User: The target is the Anti-bacteriophage protein A/HamA C-terminal domain-containing protein from Hyphomicrobiales.

Target sequence: MASMSNDFSHLKALIKTLEHTIQCTDKNVQIRAHYLPFRNGKPCTGELLDNIRGYICNFAMSRSEIDLVHKSAATFSPQQMMIAYNKLRDDAADLFIKAQKSTSRNGECGELILYLLIEWILEAPQILAKMSLKTSGQMPVHGSDGIHVKYDPATDGLIFFWGEAKFHATISGAMSSAVTSISSTLKYDKLKEDINLVRRYISFSGLSPGDQTKVVEFLDPLSQQYQKKTDASACLIGFDFDGFAKLKDCDSATLELRFRELLEEALKSAAASLASNLEAAGISHHRMEVFFIPVPSVEDLRIEFQNRIGWKS

Starting minibinder: GIAMDSTFEYMPGMYVRLIIDEDGELYVSIMFFLIKLTKKQFLEWIEYLKEEGQDKEILNEFYEKVK

Predicted starting complex, target first:
């Protein structure tokens, strides 16, 4: 399968998972919350941003482009490898900036973080790098933020995860925006647009020709395999969390414990609101994997990420 | 499982991790891509990282495990 797998060990140290027992009343929704560890009383935002910057190539470039670099580097000395991968990183950052500006985006890291969570936690490799298509300018790219696939042994079929990342100053605003976006995608057949992109560009996925054919068959309504397809949304909700301010003077020995307690309380309220929003939008039946990530400031996170990738207004 | 690993910061935003797994297989991780190495390549990485000023005591531990 993939001899070139992602190493998530550093990310695992920088994105902690909140263990909780909160169940969403909408049984089609799986809720997760993640948070940054604290150092000197502050969340490790800078370390996270430095870490995820290295993944821009995985997110923004096609797997086939990355595979070519890996194959050519296989006989390189360590110094030659480092030169090649440093260039790959710089090229990927340039592609990301170009694509963001061509779509009037502000270089936010939410889509990148969601990509990493889908790959790491849901174990669903990306099959379409939409960012690479945006920089080509050959067609408008709409719908979800990314397309990932996972084999489901329970159904002997494929689960397609359609990504939605929303970072907003309020948790309620982020949830409302995400539900609206997902509802619009489902109601206006925008999934068909993404399916057509997969069919057209599957050769850039890095999959074998046999696996490419298999994926396309799961997306074809006339195929027998289509009935084994599951569509799910993978949704990232990033938001300003007042828990950081409430705990600014908290003793460092108990800070993380107190933070987790506040986050769990907020998650309980959020789960109820999300279920209500989904019911009001008429999409309670839709499968969702939801990641909540509190930050001190969504705006500062954006600015700090922009600085790290060389974003210029 | 992993028998030994360590991360070396090559430059801001670019990390190298050396890995020996439980079966003794050797890897380098660059930009979080995991690359399988021969013993010769792994020894070259140890020497390169020493020349780049990385922690020699940790790198000597890697050397002793693979020599």

Advisor: All structures and binding effects here are model predictions, not experimental findings.

User: Binder Phe32 touches target Asp7, His10, Asn51, Gly54 and Tyr55, while Phe33 meets target Met4, Cys57, Asn58, Ile66 and His70. How would you describe the impact of F32L+F33I on binding?

Advisor: Negligible, by prediction, so the starting design remains the current lead. Leu32 keeps a backbone hydrogen bond to target Asp7 and adds one to Asn6, while Ile33 reaches only target Met4 and His70. New backbone bonding may offset the lost packing.

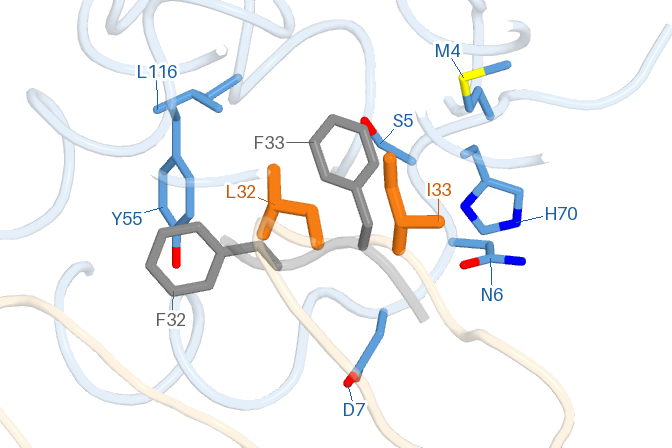
F32L+F33I, with old side chains gray, new ones orange, and target residues including Met4, Asp7, Tyr55 and His70 blue. Each close-up shows one of several predicted models, with close polar atoms joined by dashes; the text counts only contacts that most of the models share.

User: Binder Thr7 rests against target His10, and Met31 against target Tyr85 and Arg89. Does T7I+M31F improve binding?

Advisor: No, it is predicted to be roughly neutral. Phe31 adds target Asn86 to the existing contacts, but Ile7 only grazes target Ser9 and His10. Small gains and losses may cancel.

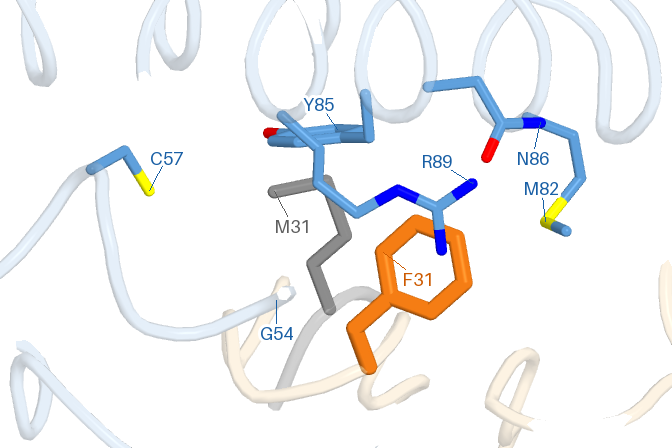
M31F beside target Tyr85, Asn86 and Arg89.

User: Binder Arg17 forms a salt bridge with target Asp7, hydrogen-bonds to Ser9 and touches His10. Binder Tyr48 covers target Pro78, Gln79 and Met82. After R17L+Y48F, is binding more or less avid?

Advisor: Less avid, the predictions suggest. Leu17, on the second strand, retains only target His10, while Phe48 keeps the tyrosine's contacts. The lost polar bonds are a likely cause, though Y48F may contribute.

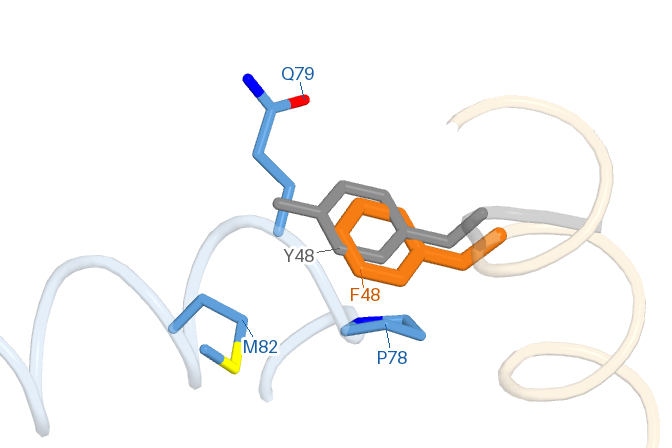
Y48F beside target Pro78, Gln79 and Met82.

User: On the binder's first helix, Gln41 hydrogen-bonds to the backbone of target Ala74, and Glu44 touches target Pro78. True or false: Q41K+E44Q binds less tightly than the current lead.

Advisor: False; predicted binding is roughly equal. Lys41 bonds to the backbones of target Ala74 and Phe76, and Gln44 still meets target Pro78. That contact apparently needs no negative charge.

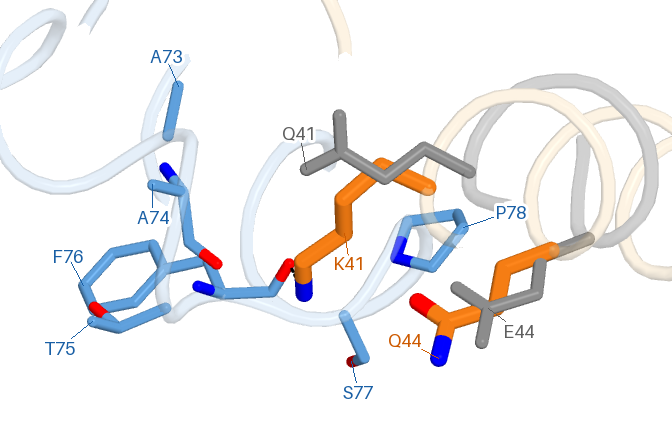
Q41K+E44Q beside target Ala74, Phe76 and Pro78.

User: R17E+Y48F again replaces the binder's partner for target Asp7 and its tyrosine over target Pro78, Gln79 and Met82. What is the expected outcome?

Advisor: Binding is expected to be impaired. Phe48 keeps its contacts, but Glu17 puts a negative charge near target Asp7, and binder Leu34 loses its backbone bond to target Ser5. Repulsion is a plausible reason, although neither edit is isolated.

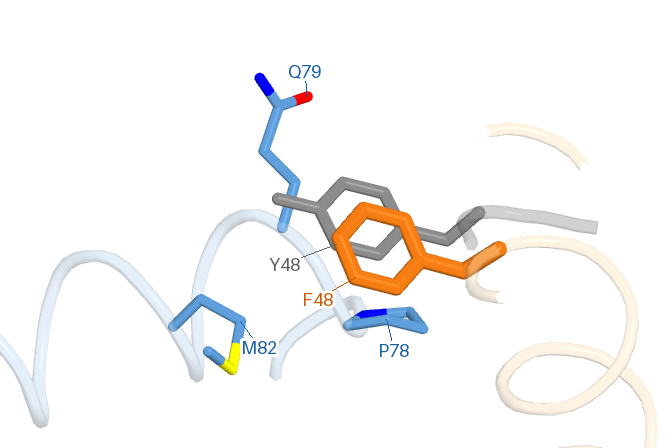
Y48F with target Pro78, Gln79 and Met82.

User: Binder Phe32 sits in a loop against target Asp7, His10, Asn51, Gly54 and Tyr55, and Gln41 bonds to target Ala74. How would you describe the impact of F32K+Q41M?

Advisor: Negative, according to the predictions. Lys32 keeps the backbone bond to target Asp7 but packs against only Gly54 and Tyr55. Met41 touches target Ala74 without bonding to it. Either that lost bond or a charge replacing a nonpolar ring could be responsible.

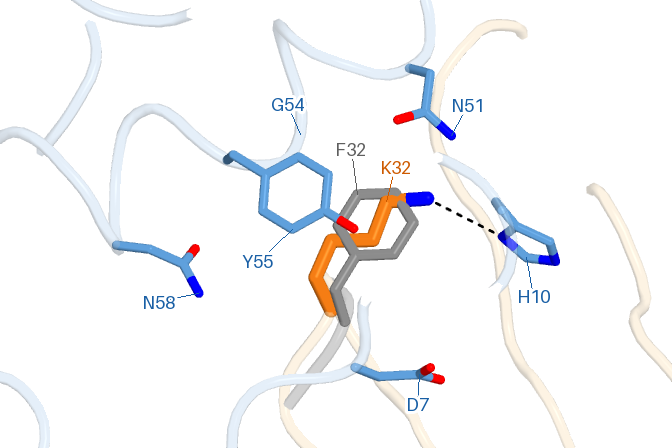
F32K near target Asp7, Gly54 and Tyr55.

User: Binder Tyr15 just brushes target Asp50, while Phe33, on the fourth strand, lies among target Met4, Cys57, Asn58, Ile66 and His70. Does Y15K+F33L improve binding?

Advisor: No, it makes predicted binding worse. Lys15 skims target His10 and Asn51, and Leu33 meets only target Met4 and Tyr85. Losing the ring may hurt, but the candidate with Ile33 holds level, so the accompanying edits may matter too.

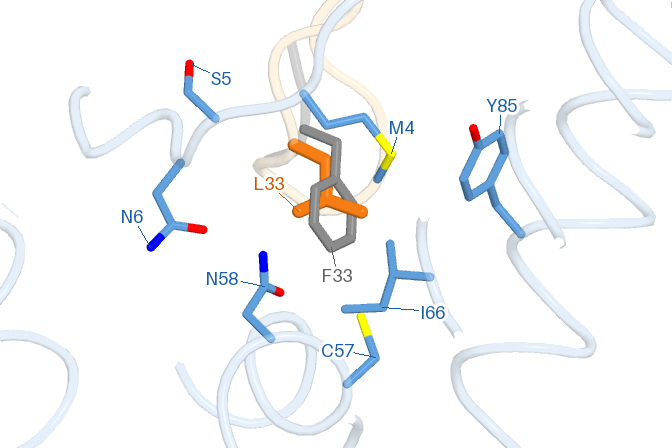
F33L among target Met4, Cys57, Ile66 and Tyr85.

User: Binder Thr7, on the first strand, touches target His10, as does Phe32 in its patch around target Tyr55. After T7Q+F32L, is binding more or less avid?

Advisor: More avid, as modelled, and this candidate becomes the current lead. Gln7 hydrogen-bonds to target His10. Leu32 keeps the backbone bond to target Asp7 and settles against Phe8, Tyr55 and Asn58. The polar bond and the repacked loop may both help.

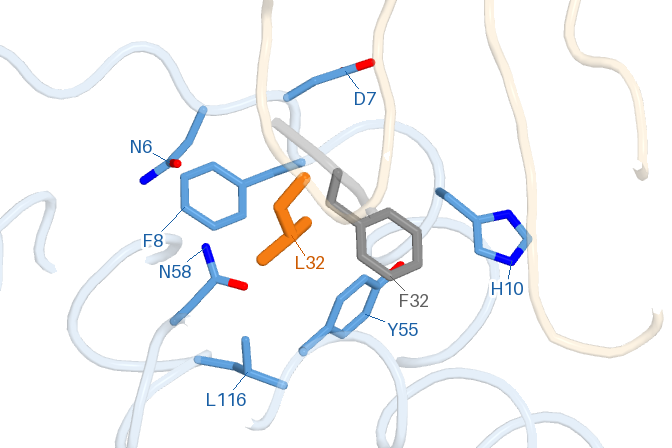
F32L among target Asp7, Phe8, Tyr55 and Asn58.

User: Binder Tyr15 now rests on target Asn51, and loop residue Leu37 grazes target Met81. True or false: Y15R+L37E binds less tightly than the current lead.

Advisor: True, it is predicted to bind far less tightly. The binder adopts a different pose, with Arg15 faintly contacting target Leu197 and Glu37 target His142. The new charges may disfavor the original placement, but these sparse contacts do not show how.

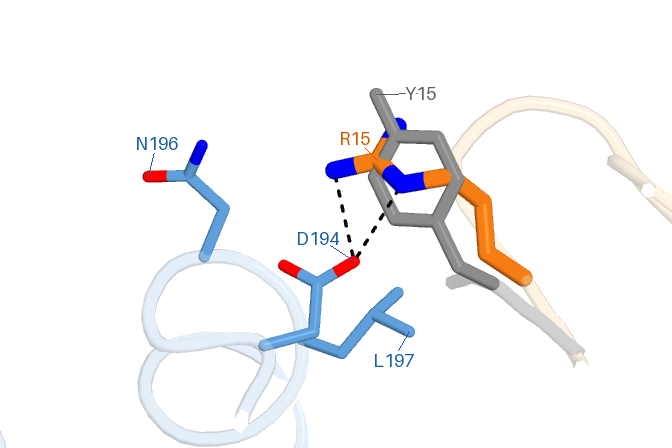
Y15R near target Asp194, Asn196 and Leu197, with the old binder laid onto the new pose.

User: Binder Arg17 bonds to target Asp7 and Ser9, and Phe33 now contacts target Cys57, Asn58, Ile66, His70, Tyr85 and Leu88. Report the expected outcome of R17S+F33Q.

Advisor: Predicted binding is impaired relative to the current lead. Ser17 hardly reaches target Asp7 and His10, and Gln33 holds only target His70, with a hydrogen bond. That bond probably cannot repay the loss of both a salt bridge and broad packing.

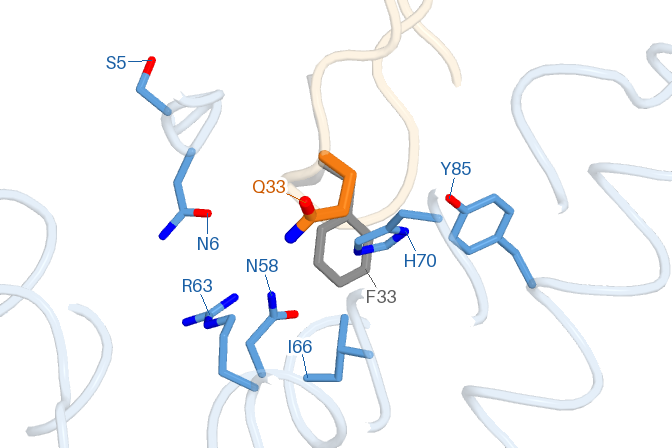
F33Q near target Asn58, Ile66, His70 and Tyr85.

User: Binder Leu37 lightly contacts target Met81, and Glu44 lies against target Pro78. How would you describe the impact of L37E+E44H?

Advisor: Strongly negative, in the predictions. Both new residues keep the old contacts. Elsewhere, binder Tyr15 loses target Asn51, and binder Leu32 trades target Asn58 for Gly54. These modest shifts do not explain so large a drop.

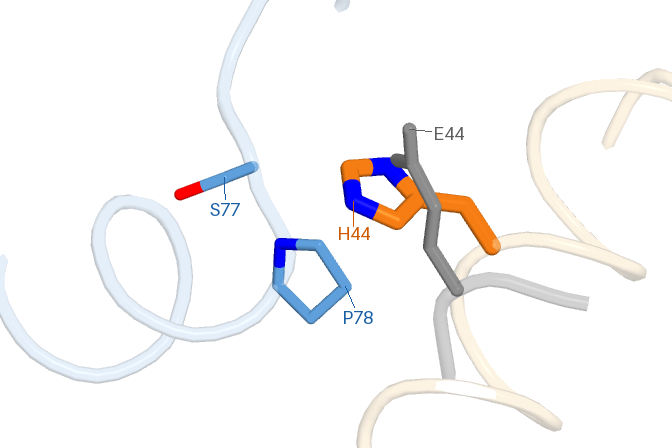
E44H beside target Ser77 and Pro78.

User: Binder Gln7 hydrogen-bonds to target His10, and Glu44 touches target Pro78. Does Q7S+E44H improve binding?

Advisor: Yes, predicted binding improves, and both edits join Leu32 in the current lead. Ser7 keeps the bond to target His10, and His44 spans target Ser77 and Pro78. The backbones of binder Pro12 and Gly13 also gain bonds to target Arg53 and Asn51, respectively, which may help. Neither edit earns sole credit, but His44's presence here points to L37E, shared by both steep drops, as their likelier cause.

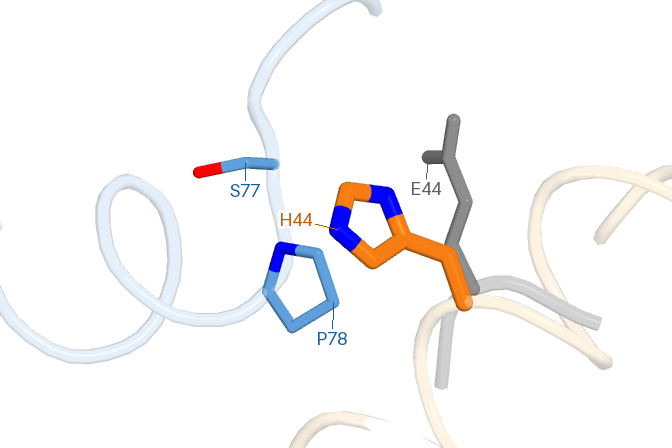
E44H with target Ser77 and Pro78.

User: Binder Pro12 makes that bond to target Arg53, and Ile35 meets target Met81 and Tyr85. After P12E+I35M, is binding more or less avid?

Advisor: Less avid, by prediction. Glu12 loses the bond and sits against target Asp50, while Met35 keeps target Met81 but exchanges Tyr85 for His70. Repulsion between the acids is a plausible cause, though the altered packing could contribute.

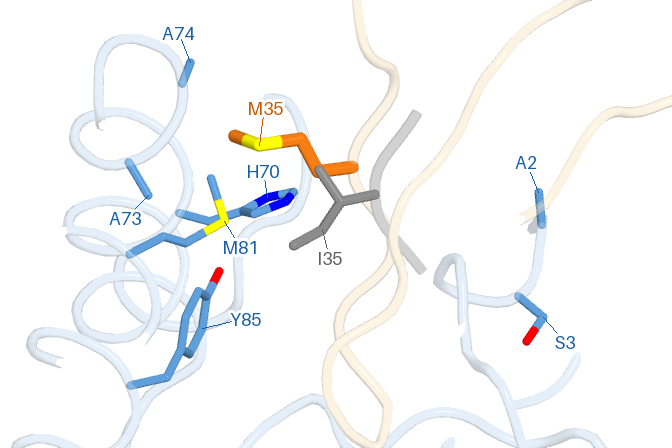
I35M near target His70, Met81 and Tyr85.

User: Binder Arg17 engages target Asp7, Ser9 and His10, and His44 covers target Ser77 and Pro78. True or false: R17K+H44M binds less tightly than the current lead.

Advisor: False; computed binding is about equal, and the current lead stays. Lys17 keeps only the salt bridge to target Asp7, and Met44 covers the same residues as histidine. Given the leucine, glutamate and serine candidates, positive charge seems to be what matters at binder position 17.

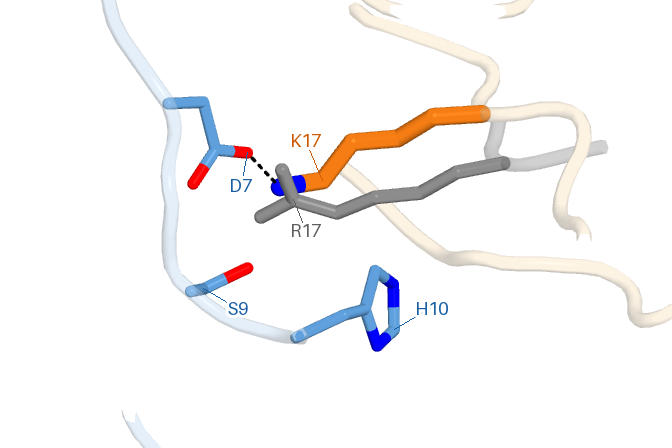
R17K beside target Asp7, Ser9 and His10.

User: Binder Ile30, on the third strand, touches target Tyr85, and Leu32 nestles against target Phe8, Tyr55 and Asn58. Report the expected outcome of I30Y+L32S.

Advisor: Binding is expected to weaken. Tyr30 adds target Met82 and a hydrogen bond to Asn86. Ser32 bonds to target Gly54 and Asn58 but loses Phe8, and binder Pro12 and Met14 let go of target Arg53. The added hydrogen bonds apparently do not make up for those losses.

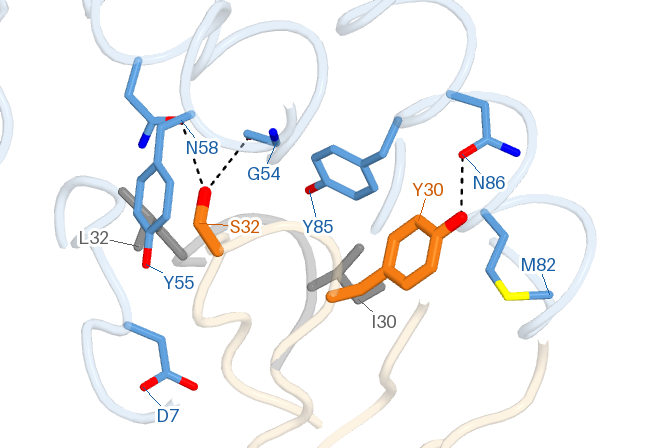
I30Y+L32S among target Gly54, Asn58, Met82, Tyr85 and Asn86.

User: Binder Gly13 bonds through its backbone to target Asn51, and Tyr48 lies over target Pro78, Gln79 and Met82. How would you describe the impact of G13S+Y48F?

Advisor: Strongly negative, as predicted. The binder cannot be placed reliably, so its new contacts are unknown. The loop may need glycine's backbone freedom, but every candidate containing Y48F fares worse, so the tyrosine hydroxyl could also matter.

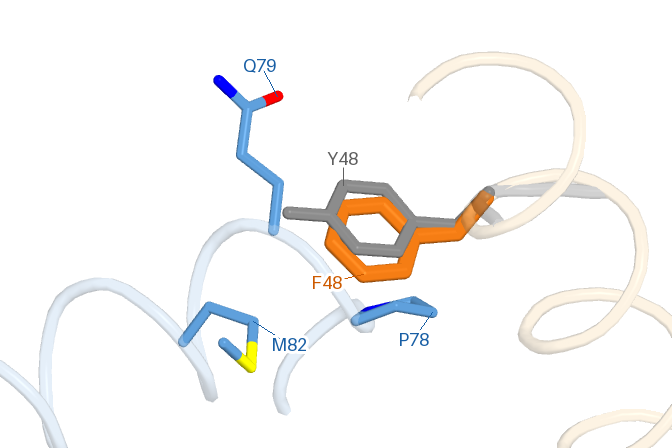
Y48F near target Pro78, Gln79 and Met82, with the variant laid onto the earlier design's pose.

User: Which design is best overall?

Advisor: The current lead, carrying T7S+F32L+E44H relative to the start. It is predicted to bind better than the starting design, with a confidently modelled interface.

Final sequence: GIAMDSSFEYMPGMYVRLIIDEDGELYVSIMLFLIKLTKKQFLHWIEYLKEEGQDKEILNEFYEKVK

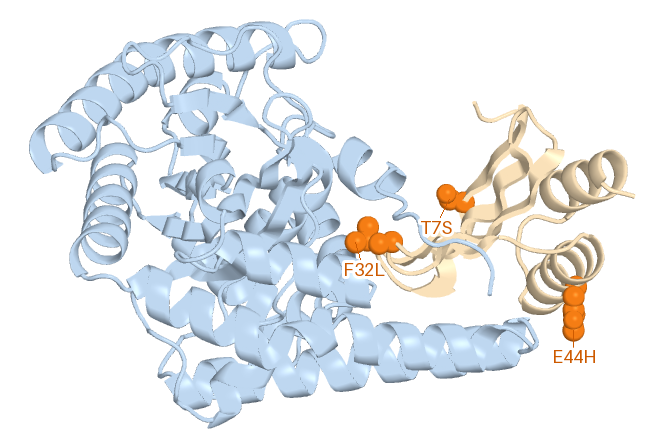
The whole final complex, with the target pale blue, the binder pale orange and side chains that differ from the start as orange spheres.

User: What does this target want from a binder?

Advisor: The predictions favor a positive side chain at binder position 17 facing target Asp7, and a hydrogen-bonding one at position 7 facing target His10. They also favor nonpolar packing, with binder Leu32 against target Phe8 and Tyr55, and binder Phe33 among target Cys57, Ile66, His70 and Tyr85.

On the binder's helix, Trp45 and Tyr48 cover target Pro78 and Met82, while position 44 accepts histidine or methionine. Binder Pro12 and Gly13 supply backbone bonds and look worth keeping.

The predictions disfavor acids at binder positions 12, 17 and 37, lysine or serine at 32, glutamine at 33, and positive charges at 15. Every candidate pairs two edits, so these preferences for single positions remain inferences.